# Side-chain chemistry of a minibinder against a minor capsid protein

This site on the minor capsid protein mixes hydrophobic side chains with charged and polar ones, spread over strands, loops and a helix. A binder has to cover the greasy surfaces while compensating any polar groups it takes away from water. Every structure and binding effect described here is predicted by computation rather than measured.

The target, possibly one domain of the full protein: MKPIPKKLLIHTIMLYEKTSIDKWGSEKLDDGQVLTKVRIEPSNQIVRDKNNSEIQLAATLFYDCRNSQPIGINFKVDQIIDFNGQKHQIKTIEPLYDNLKLHHYEIGMVRYGKN

The starting 75-residue minibinder: GPSIEEQVAAVTRDPDVRRLRVHDFTLLVQPKGDVIEVHAFPRSPDNGAAKVRLRATLARLGRELPSPITVEFHD

Predicted complex (target, then binder):
Amino acid sequence: MKPIPKKLLIHTIMLYEKTSIDKWGSEKLDDGQVLTKVRIEPSNQIVRDKNNSEIQLAATLFYDCRNSQPIGINFKVDQIIDFNGQKHQIKTIEPLYDNLKLHHYEIGMVRYGKN
Amino acid sequence: GPSIEEQVAAVTRDPDVRRLRVHDFTLLVQPKGDVIEVHAFPRSPDNGAAKVRLRATLARLGRELPSPITVEFHD
Repeated sequence: MKPIPKKLLIHTIMLYEKTSIDKWGSEKLDDGQVLTKVRIEPSNQIVRDKNNSEIQLAATLFYDCRNSQPIGINFKVDQIIDFNGQKHQIKTIEPLYDNLKLHHYEIGMVRYGKN
Repeated sequence: GPSIEEQVAAVTRDPDVRRLRVHDFTLLVQPKGDVIEVHAFPRSPDNGAAKVRLRATLARLGRELPSPITVEFHD
């Protein structure tokens, strides 16, 4: 299967790790890293979280293992994605394989915080 | 009538499209001018029946929406 064409991978995002929670309950983020040649689409898909509760996704991130940058990203649930100043939290990570080789990720996200 | 962006959203929220997205394809949907482009990446090498279902679903949506819908399969 060919990689997702670069003409479809038109977005740039920031990816953050959560580092700590302050005494006021605010979550702190690291300095993050830039991802380029990715795609964000709005979503209204319903998924189940780790507590078997239904959640409605706000967006899906598509990351191509060949064409997106940087290569070798290790996505984790609860990481934070900033797209155009709107923060999202990763809830689902679906790797798609072509034979035994990773082809791309579909990353399900909800909104995080107040924008 | 609905904007091209509203029509793209209608395609992506359609229940048959959602089922195909879960089981059969990665689907990327974007406007290109006044056309709705669907890009389909099969999840399985045995996908002939899924292609038939996707084409039928997009034909129905093409009758319901004012903008034409195209599909490209990326095998």

Each variant is made from, and compared with, the best design so far, called the incumbent.

## R21→A

Does R21→A make the binder–target association less stable? No, association is predicted to become more stable. The starting design has no reliable bound arrangement, whereas this variant has one. A21, in the binder's second helix, makes no lasting target contact, so the benefit may come from removing arginine's bulk or charge. The mutation is carried forward.

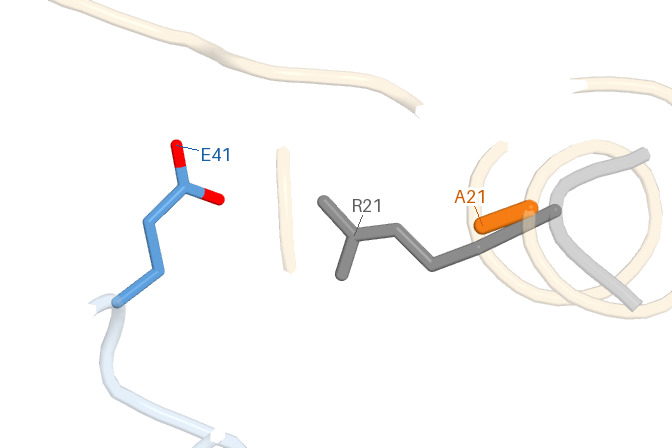
R21→A with target E41, showing the old side chain in gray, the new in orange and the target in blue. Dashes in these pictures mark polar contacts in a single prediction; only those that persist from model to model count as bonds in the text.

## L27→H + D75→W

What's the binding verdict on L27→H + D75→W? Unfavorable: much weaker predicted binding. In the incumbent, L27 on the first strand grazes target E41 and F62, and terminal D75 brushes target M1. The variant cannot be placed reliably. Such light contacts do not explain the loss, and neither mutation can be singled out.

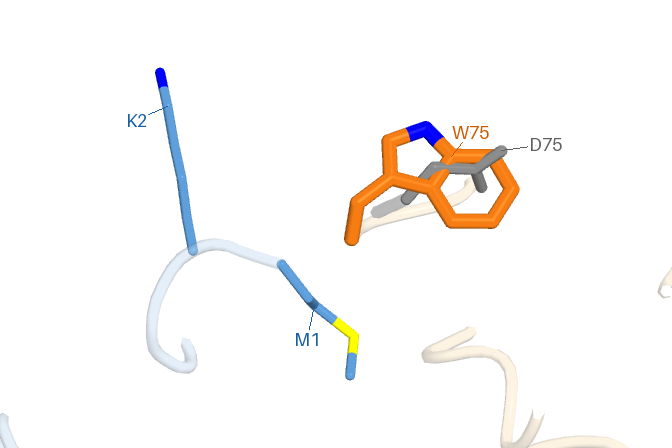
D75→W, overlaid on the incumbent's pose, with target M1 and K2.

## H74→E

Is the H74→E variant a stronger binder? No, it is predicted to be far weaker. Binder loop residue H74 rests against target P5, and with glutamate no dependable complex emerges. A flat histidine ring plausibly suits proline's nonpolar ring better than a carboxylate does.

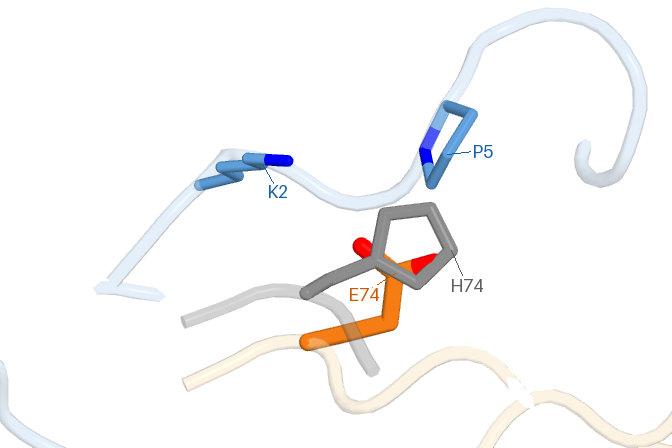
H74→E with target K2 and P5.

## T12→N + R43→N

How does T12→N + R43→N compare with the incumbent in affinity? It falls far short in the prediction. T12, in the binder's first helix, only skims target E41, but loop residue R43 forms salt bridges with target E94 and E106 and lies against L96. Short, neutral asparagine cannot replace those bridges, which may be why the variant finds no clear placement, though T12→N could contribute.

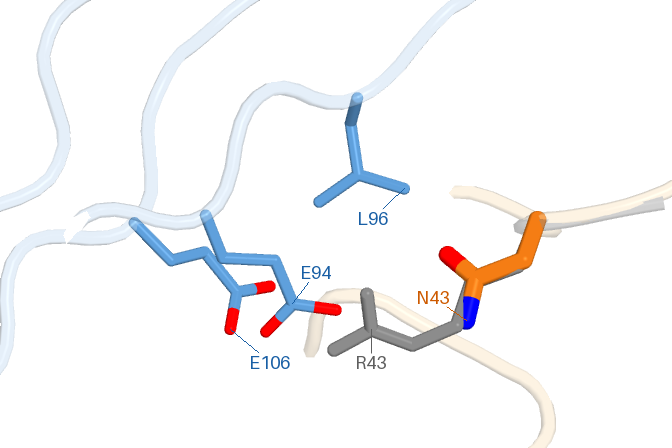
R43→N, overlaid on the incumbent's pose, with target E94, L96 and E106.

## R18→D + L28→G

Does R18→D + L28→G improve binding? No, it is a large predicted regression. R18, in the binder's second helix, lies against target N44 and hydrogen-bonds to it, backbone included. L28, on the first strand, nestles against target L8, R39 and F62. Aspartate lacks arginine's hydrogen-bond donors, while glycine removes packing and can loosen a strand, so either could explain the uncertain placement.

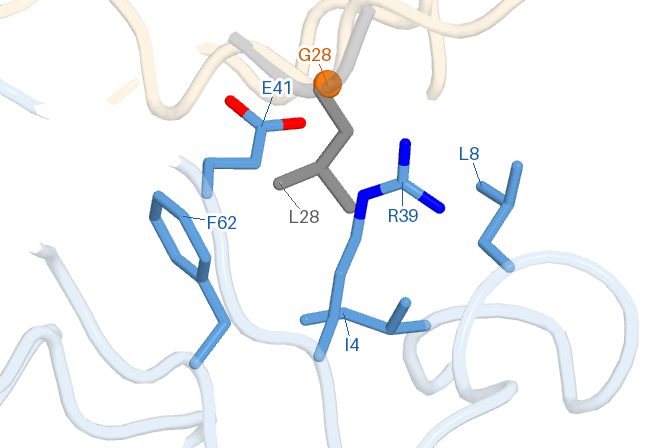
L28→G, overlaid on the incumbent's pose, with target I4, L8, R39, E41 and F62.

## D24→E + D75→N

Does D24→E + D75→N make the association less stable? No, computed stability is about the same. Binder position 24, in the second helix, has no persistent target contact with either side chain, and N75 brushes target M1 just as D75 does. These conservative mutations seem too peripheral to matter, and the incumbent stays.

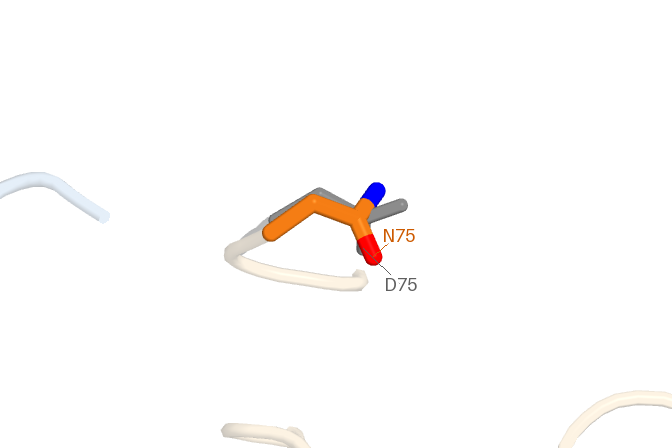
D75→N, with no target residue close enough to be drawn.

## H39→M + F41→Y

What's the binding verdict on H39→M + F41→Y? Unfavorable: binding is expected to be much weaker. On the binder's second strand, H39 meets target L8, and F41 covers target M1, I4, P5 and L8. The variant has no trustworthy bound arrangement. Tyrosine's hydroxyl may suit this hydrophobic patch poorly, but losing the histidine ring could also matter.

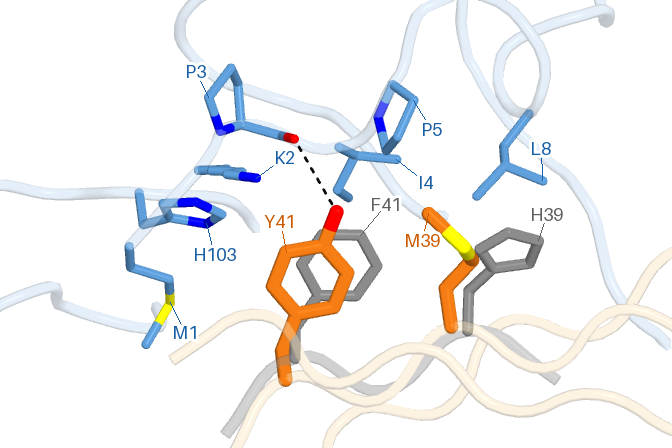
H39→M + F41→Y with target residues including M1, I4, P5, L8 and H103.

## V22→I + R43→V

Is the V22→I + R43→V variant a stronger binder? No, it is modelled as far weaker. V22, in the binder's second helix, only grazes target Q45, whereas R43 pairs with target E94 and E106. Valine has neither the reach nor the charge for that pairing, a likely though unisolated reason why no convincing complex forms.

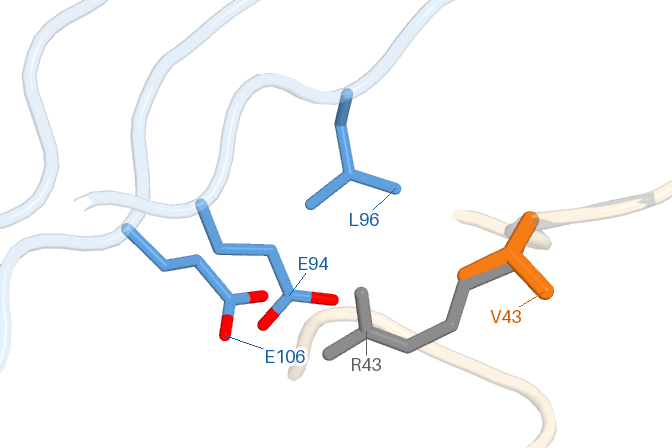
R43→V, overlaid on the incumbent's pose, with target E94, L96 and E106.

## D75→P

How does D75→P compare with the incumbent in affinity? Its predicted affinity falls far short. The binder's last residue has only a glancing contact with target M1, which does not explain why placement becomes unreliable. Since asparagine is tolerated here, proline's constrained backbone is a likelier cause than the lost side-chain charge.

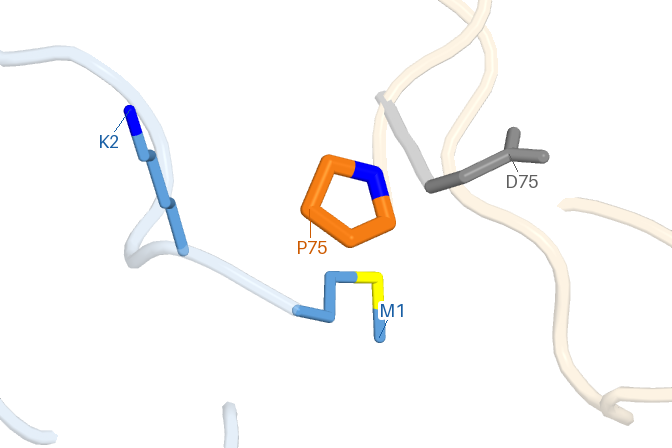
D75→P, overlaid on the incumbent's pose, with target M1 and K2.

## R43→F

Does R43→F represent an improvement in binding? No, the prediction is a large regression. Phenylalanine could in principle cover target L96 as arginine does, but it cannot form salt bridges with target E94 and E106. The variant has no well-defined bound position, suggesting that hydrophobic bulk is not enough here.

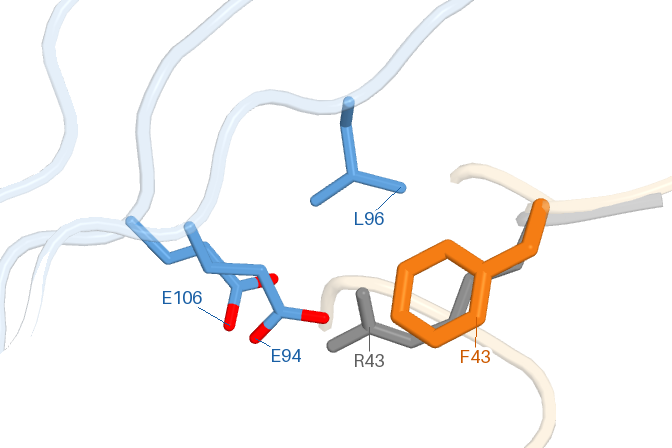
R43→F, overlaid on the incumbent's pose, with target E94, L96 and E106.

## R43→K

Does R43→K make the association less stable? No, the modelled association becomes far more stable. Lysine keeps the salt bridges to target E94 and E106 and the packing against L96. The unchanged contacts do not explain the gain, though lysine's smaller charged tip may fit better. This variant becomes the incumbent, carrying A21 and K43.

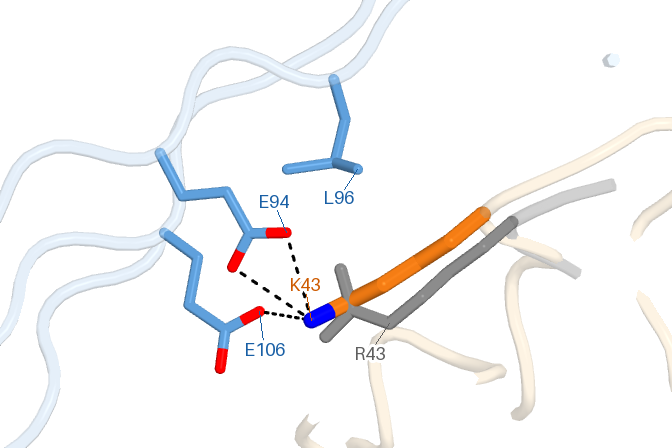
R43→K with target E94, L96 and E106.

## F41→L

What's the binding verdict on F41→L? Unfavorable: far weaker computed binding. The incumbent's F41 lies against target M1, I4 and P5, and with leucine the binder's placement becomes uncertain. Leucine is also hydrophobic, so the patch probably needs the broad, flat face of the phenyl ring.

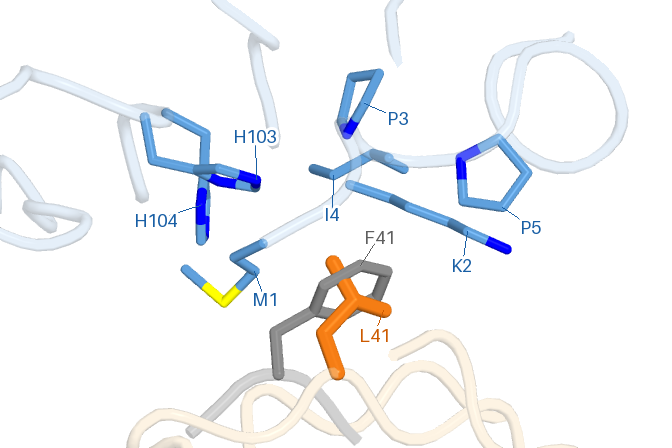
F41→L with target residues including M1, I4, P5, H103 and H104.

## T12→R + R18→M

Is the T12→R + R18→M variant a stronger binder? Yes, it is predicted to be much stronger. Where T12 only skims target E41, R12 forms a salt bridge with it and packs against target E41 and P42, despite the nearby like charge of target R39. M18 keeps R18's packing against target N44 and Q45, but the hydrogen bonds to N44 give way to a backbone hydrogen bond with Q45. Elsewhere, binder P42 gains contact with target M1, and binder Q30 leaves target L8.

The new salt bridge is a plausible contributor, but neither mutation is tested alone. Both are carried forward.

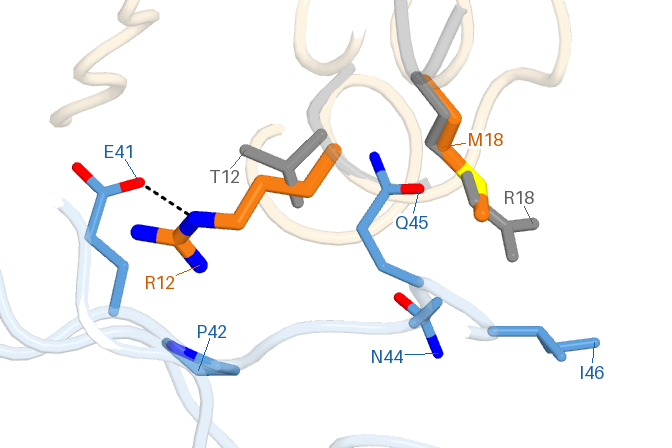
T12→R + R18→M with target E41, P42, N44, Q45 and I46.

## K43→E

How does K43→E compare with the incumbent in affinity? It is expected to fall far short. The lysine that pairs with target E94 and E106 becomes an acid itself, and no reliable complex remains. Charge repulsion is the likely cause, consistent with the poor showing of every variant lacking a positive charge here.

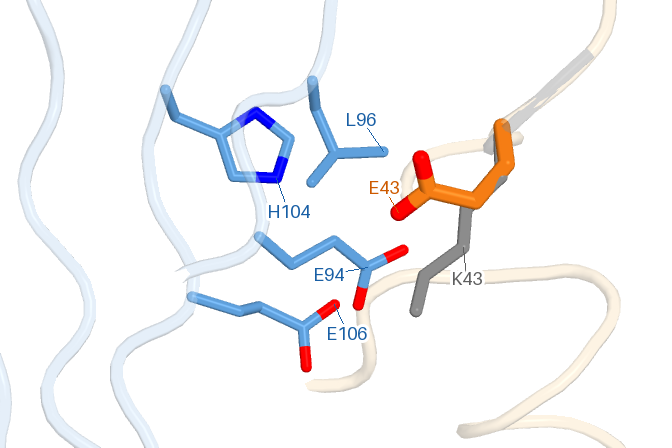
K43→E, overlaid on the incumbent's pose, with target E94, L96, H104 and E106.

## R12→K + T26→K

Does R12→K + T26→K improve binding? No, it is a large computed regression. T26, on the binder's first strand, fits against target F62 and H104 and hydrogen-bonds to H104 and E106. A long lysine may crowd that spot, while K12 keeps the charge but may not reproduce arginine's fit against target E41 and P42. The variant's placement is uncertain, and the two effects cannot be separated.

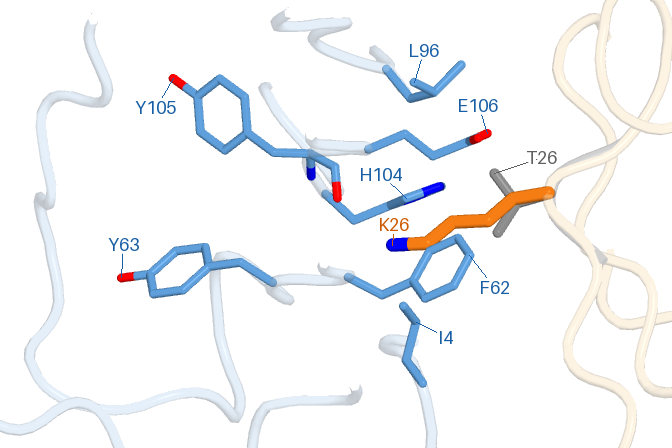
T26→K, overlaid on the incumbent's pose, with target residues including F62, L96, H104 and E106.

## H74→E on the current incumbent

Does H74→E make the association less stable in this background? Yes, it is predicted to become far less stable. This time a bound arrangement is found, in which E74 trades histidine's packing against target P5 for a backbone-to-backbone hydrogen bond with target K2.

Binder F41 also loses target P5, binder P42 loses target M1, and binder M18 loses its backbone hydrogen bond to target Q45. New packing by binder V22, Q30 and F41, against target Q45, L8 and H103 respectively, apparently does not compensate. The incumbent stays.

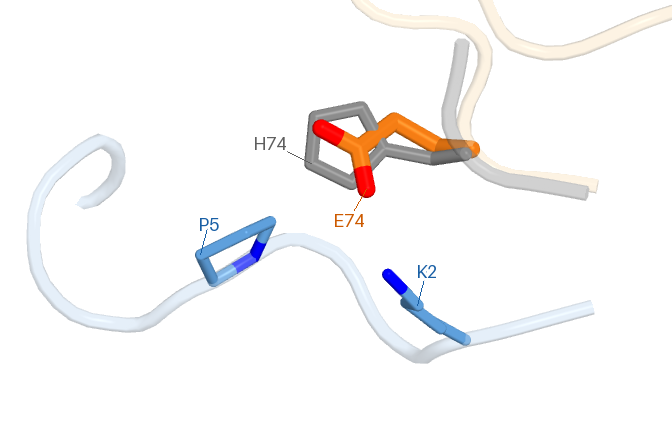
H74→E with target K2 and P5.

## R21→A + R43→K + T12→R + R18→M

The best design overall carries these four mutations. Its interface is modelled with confidence, and its predicted binding is far better than that of the start.

Its sequence: GPSIEEQVAAVRRDPDVMRLAVHDFTLLVQPKGDVIEVHAFPKSPDNGAAKVRLRATLARLGRELPSPITVEFHD

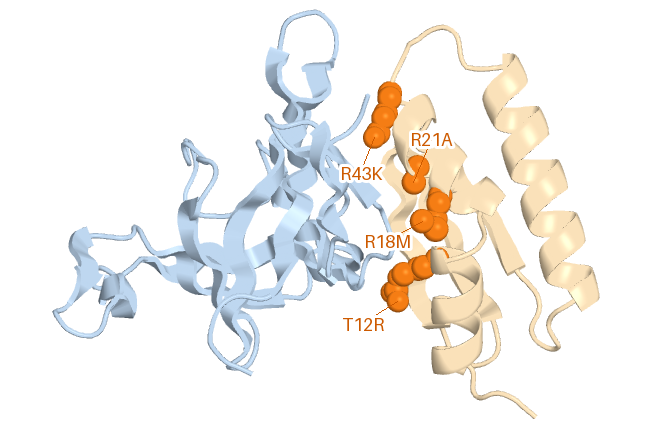
The whole final complex, with the target pale blue, the binder pale orange and side chains that differ from the start as orange spheres.

## What this target wants from a binder

The predictions favor a positive side chain at binder position 43, lysine above arginine, facing target E94 and E106. They also favor rings against the target's hydrophobic N-terminal stretch: binder F41 over M1, I4 and P5, and binder H74 against P5. Binder R12 and M18 are favored as a pair along target E41, P42, N44 and Q45, and alanine is preferred to arginine at binder position 21.

The binder's first strand supplies a small, polar T26 against target H104 and E106, a hydrophobic L28 against target L8 and F62, and backbone hydrogen bonds from V29 to target R39 and E41. The case for these rests on modelled contacts and, for T26 and L28, paired mutations.

The predictions argue against a neutral or acidic residue at binder position 43, leucine at 41, glutamate at 74 and proline at 75. Glycine at 28, lysine at 26 and tyrosine at 41 are also suspect, though each appears only alongside another mutation.